# Varying a minibinder against TehB

The target was the tellurite resistance methyltransferase TehB.

Target sequence: MAVDENYFTEKYGLTRTHSEVLYSAGIVKPGKTLDLGCGNGRNSLYLAANGHEVTAWDKNPMSVDNIERIKAAEGIENLHTAVKDLNSLSFDGEYDFILSTVVLMFLEAKTIPGLIANMQRCTKPGGYNLIVAAMDTADYPCTVGFPFAFKSGELSSYYEGWELLKYNEEVGELHRTDENGNRIKLRFATMLARKPA

Starting binder sequence: NDDDNFTESERELARELIGILVYFGGNQVKVGELIVKYEPKFGDLRRALIRVVRLARKVSPEFRKIIPDSISREQLADYLLNIYRQYAYN

All structures and effects on binding described here were computed, not measured.

## 1. E39Y, Q75M and I83K

In the starting binder, the first incumbent, E39 formed a salt bridge with target R176, the Q75 backbone hydrogen-bonded to target N60, and I83 grazed target T15 and N40. Changing all three was predicted to impair binding severely. The variant could not be placed reliably on the target, so no contacts were available to explain why.

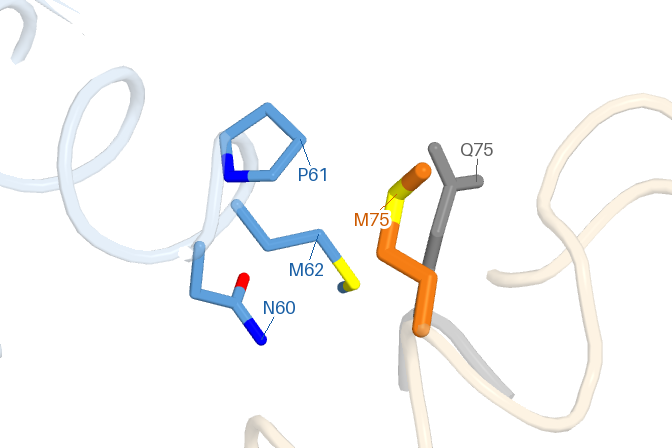
Q75M near target N60, P61 and M62, with the old side chain gray, the new one orange and target residues blue. The close-ups each come from a single predicted structure, whose polar contacts are dashed; the discussion ignores those that don't recur across predictions.

## 2. R85E

Binder R85, in helix 5, lay against target F106. With glutamate there, the modelled interaction got weaker. E85 still reached F106, but hydrogen bonds from binder N82 to target D58 and from the binder's Q86 backbone to target R42 disappeared. Reversing the charge may have unsettled this stretch of helix.

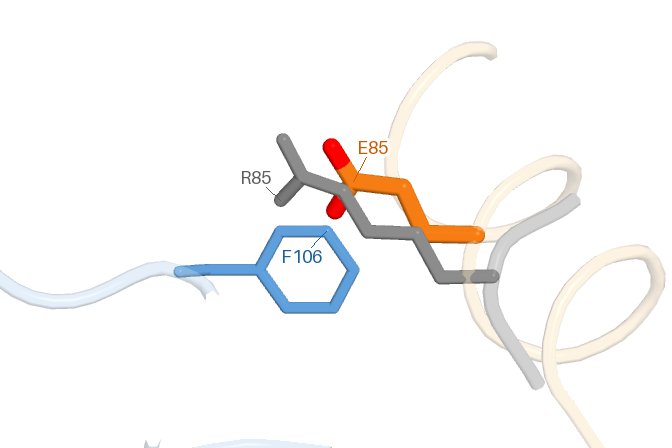
R85E beside target F106.

## 3. D78S

Earlier in the same helix, binder D78 only brushed target N60. The calculation disfavored serine. Although the S78 backbone hydrogen-bonded to N60, binder V36 and E39 stopped packing against target H175 and R176, respectively. The aspartate may have helped set how the binder sat, despite making little direct contact.

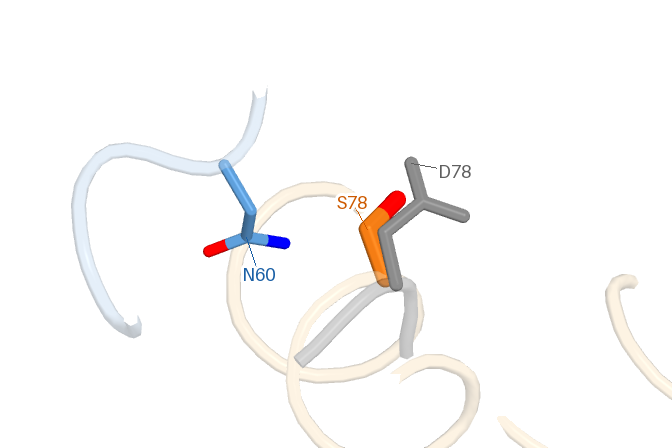
D78S next to target N60.

## 4. Y84T, R85Y and Y87H

Binder Y84, R85 and Y87 rested on target R176, F106 and H175, respectively. Replacing them was predicted to weaken binding. Y85 stayed on F106, but T84 had no lasting contact, H87 scarcely reached H175, and binder N82 lost its hydrogen bonds to target D58 and S63. Shortening both tyrosines plausibly cost more than new contacts elsewhere repaid, though no single change could be blamed.

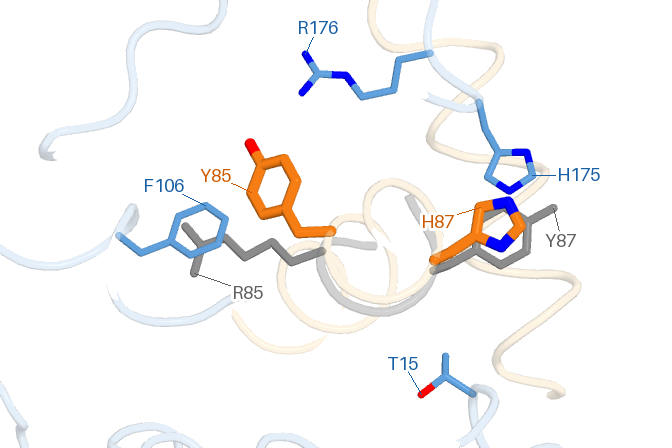
R85Y and Y87H with target F106, H175 and R176.

## 5. V36T, D78S and R85K

Binder V36, in helix 2, touched target H175, while D78 skimmed target N60 and R85 met target F106. The modelled interaction became far weaker. All three replacements kept their predecessors' contacts, leaving the size of the loss unexplained, although D78S had already been disfavored alone.

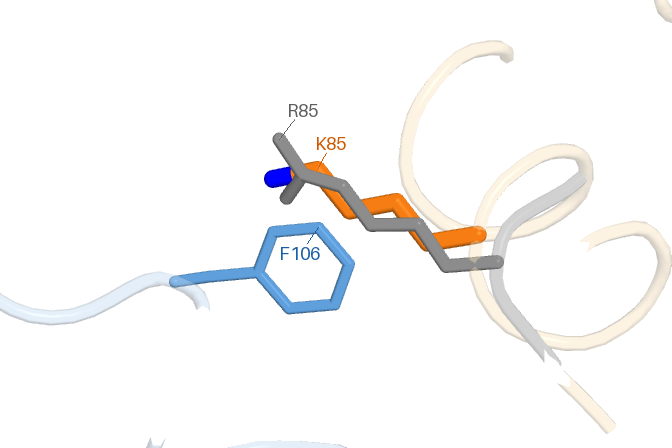
R85K against target F106.

## 6. A88L

The small binder residue A88 sat against target H175. Leucine left predicted binding about the same, and the starting design remained the incumbent. L88 kept that contact, and binder Y89 gained packing on target F188, but binder Y87 came away from H175. These and other shifts apparently cancelled out.

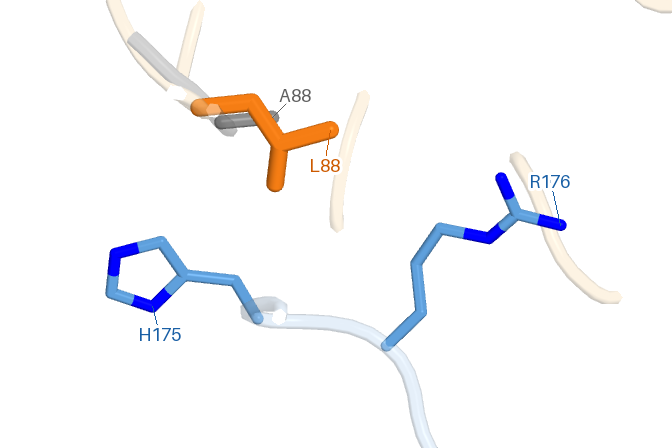
A88L near target H175 and R176.

## 7. V36S, E39A and Q75A

Binder V36 and E39 engaged target H175 and R176, and the Q75 backbone bonded to target N60. Trimming all three side chains was disfavored by the calculation. A75 preserved the backbone hydrogen bond, whereas S36 and A39 made no steady contact. Losing the packing and salt bridge from helix 2 was a likely cause, though these changes were not tested separately.

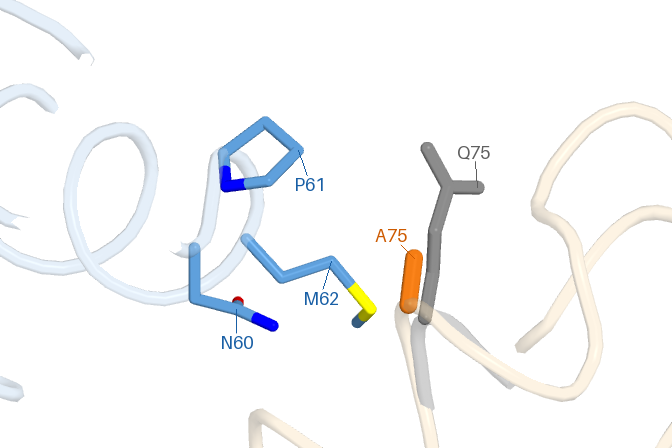
Q75A beside target N60, P61 and M62.

## 8. D44N, Q86E and N90Q

Binder D44 lay in a loop without steady target contact. Q86 leaned on target R42 and bonded to it through the backbone, while the terminal N90 touched target H18 and hydrogen-bonded to R42. Together, the changes were predicted to improve binding, and this variant became the incumbent.

E86 packed against target T15 and R42 and hydrogen-bonded to T15 and the target's N40 backbone. Q90 moved to target H175, N44 stayed out of contact, and helix 2 lost some packing. A carboxylate plausibly suited this patch of hydrogen-bond donors beside a positive arginine, but the gain belonged to the set.

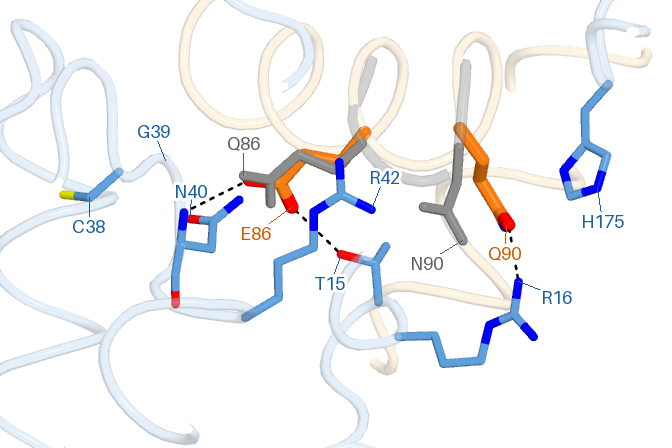
Q86E and N90Q with target T15, N40, R42 and H175.

## 9. Y84E, E86Y and Q90I

In the new incumbent, Y84 grazed target R176, E86 engaged target T15, N40 and R42, and Q90 lay on target H175. The calculation strongly disfavored this variant. Y86 bonded to the backbone of target G37 and G39 and kept R42, but gave up T15 and N40. The I90 backbone bonded to target H18, and E84 still hardly reached R176. Exchanging the carboxylate at 86 for a bulky ring may have contributed to the loss.

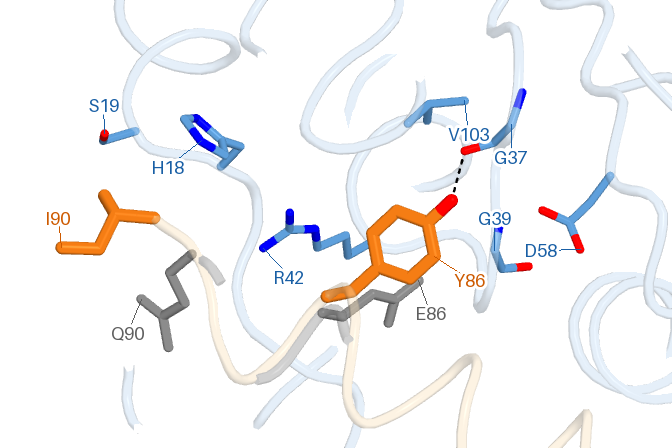
E86Y and Q90I among target H18, G37, G39 and R42.

## 10. Q75I

The incumbent's Q75 made only glancing contact with target N60, P61 and M62. Isoleucine was predicted to strengthen binding and was carried forward. I75 packed against P61, and its backbone hydrogen-bonded to N60. This lone change earned the credit, probably because a branched nonpolar side chain fitted the proline ring well.

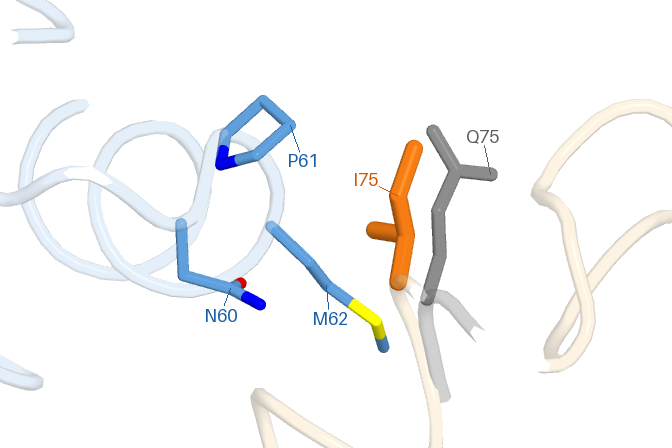
Q75I alongside target N60, P61 and M62.

## 11. L21Y, L76V and E86D

Binder L21, in helix 1, had no lasting target contact, L76 touched target M62, and E86 lay among target T15, N40 and R42. The modelled interaction got stronger, and all three changes entered the incumbent. D86 kept the hydrogen bond to T15 and formed a salt bridge with R42, while V76 stayed on M62 and Y21 remained out of contact. Binder V36 also regained target H175. The shorter acid may have positioned its charge better, though its effect was not isolated.

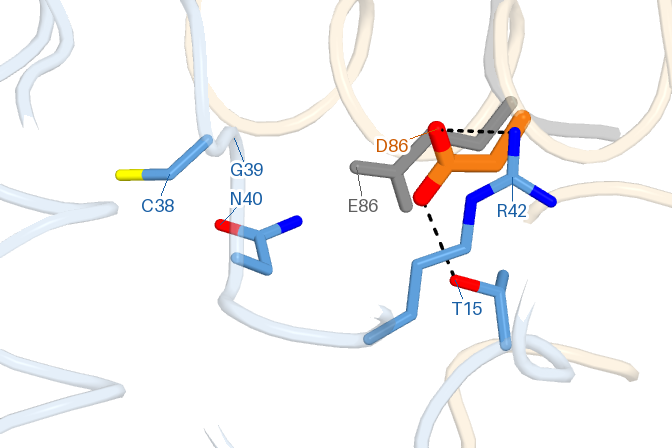
E86D near target T15, N40 and R42.

## 12. E39Q, R73D and I75D

Binder E39 was salt-bridged to target R176, R73 had no steady target partner, and I75 contacted target N60 and P61. Predicted binding was essentially unchanged, so the incumbent stayed. Q39 replaced the salt bridge with a hydrogen bond, and D75 retained isoleucine's contacts. Position 75 apparently did not have to be nonpolar, although the accompanying changes could have masked a cost.

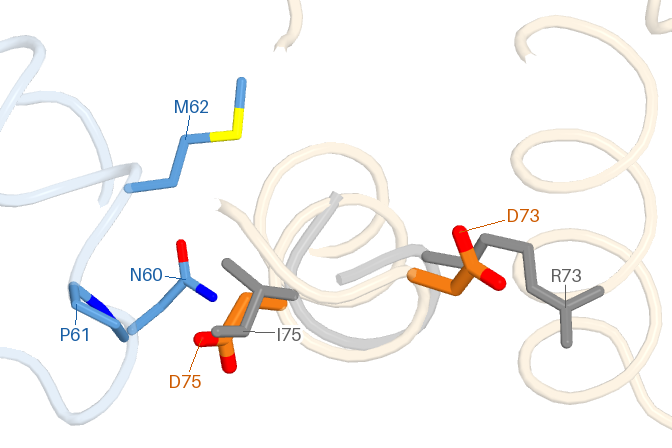
I75D and R73D with target N60, P61 and M62.

## 13. I83Y, D86Q and Y87F

Binder I83 brushed target T15 and N40, D86 bonded to target T15 and R42, and Y87 rested on target H175. These changes were predicted to weaken binding greatly. Y83 packed against N40 and F87 kept H175. Q86 held on to T15 but lacked the salt bridge, and binder N82 lost its bond to target D58. Removing the charge was a plausible cause, though added bulk at 83 could also have mattered.

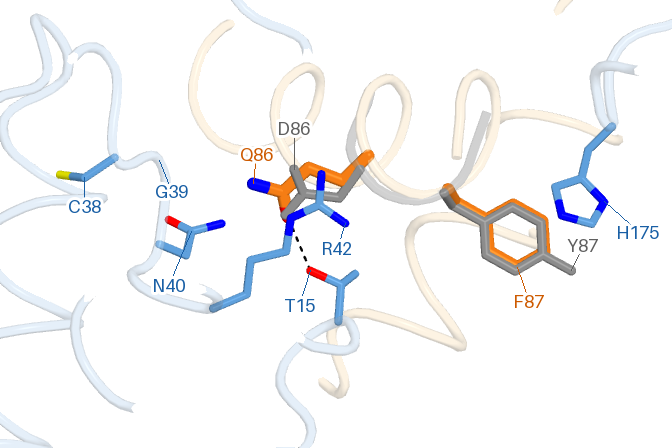
D86Q and Y87F with target T15, N40, R42 and H175.

## 14. R85F

The incumbent's R85 still lay against target F106. Phenylalanine was predicted to impair binding. F85 maintained that packing, but hydrogen bonds from binder D86 to target T15 and from binder Q90 to target H175 vanished. As with glutamate, touching F106 seemed insufficient: arginine's shape and polarity may have supported neighboring contacts.

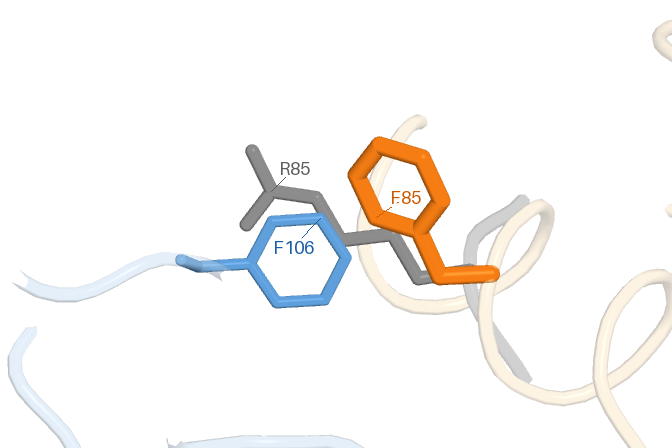
R85F next to target F106.

## 15. Y89F

Binder Y89 nestled among target V102, F106, F146 and L174, and both touched and hydrogen-bonded to target R176. Removing its hydroxyl made little difference to the modelled interaction, and the change was not kept. F89 lost R176 but retained the nonpolar contacts and added target M105, suggesting that the ring mattered more than the hydroxyl.

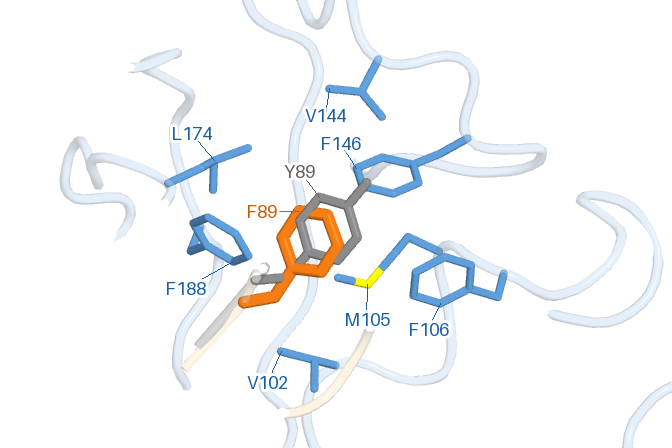
Y89F among target V102, M105, F106, F146 and L174.

## What the predictions favored

The best design was variant 11, which carried L21Y, D44N, Q75I, L76V, Q86D and N90Q relative to the start and was predicted to bind far more strongly.

Final binder sequence: NDDDNFTESERELARELIGIYVYFGGNQVKVGELIVKYEPKFGNLRRALIRVVRLARKVSPEFRKIIPDSISREIVADYLLNIYRDYAYQ

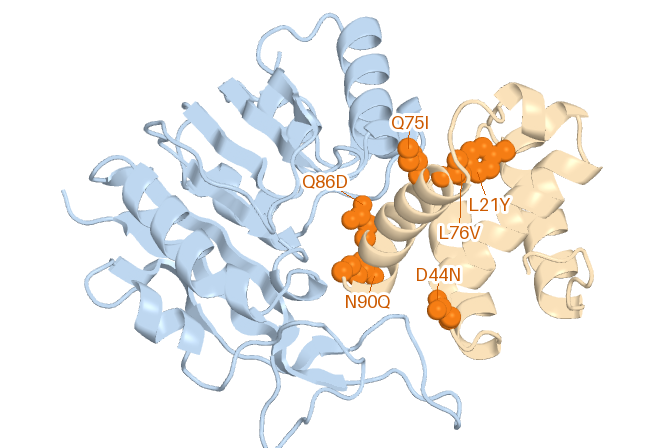
The final complex, with the target pale blue, the binder pale orange and side chains that differ from the start as orange spheres.

Binder helix 5 carried most of the modelled interface. The predictions favored designs with an acid at 86, especially aspartate, facing target T15 and R42, along with isoleucine at 75 against target P61 and arginine at 85 on target F106. Either tyrosine or phenylalanine at 89 suited the target's nonpolar pocket. Binder Q28, Y79 and N82 also contacted the target but were never varied.

The calculations argued against serine at binder position 78, and against glutamate or phenylalanine at 85. Less certainly, because the changes came in groups, they disfavored removing the charge at 86 or shrinking binder V36, E39, Y84 and Y87, whose side chains reached target H175 and R176.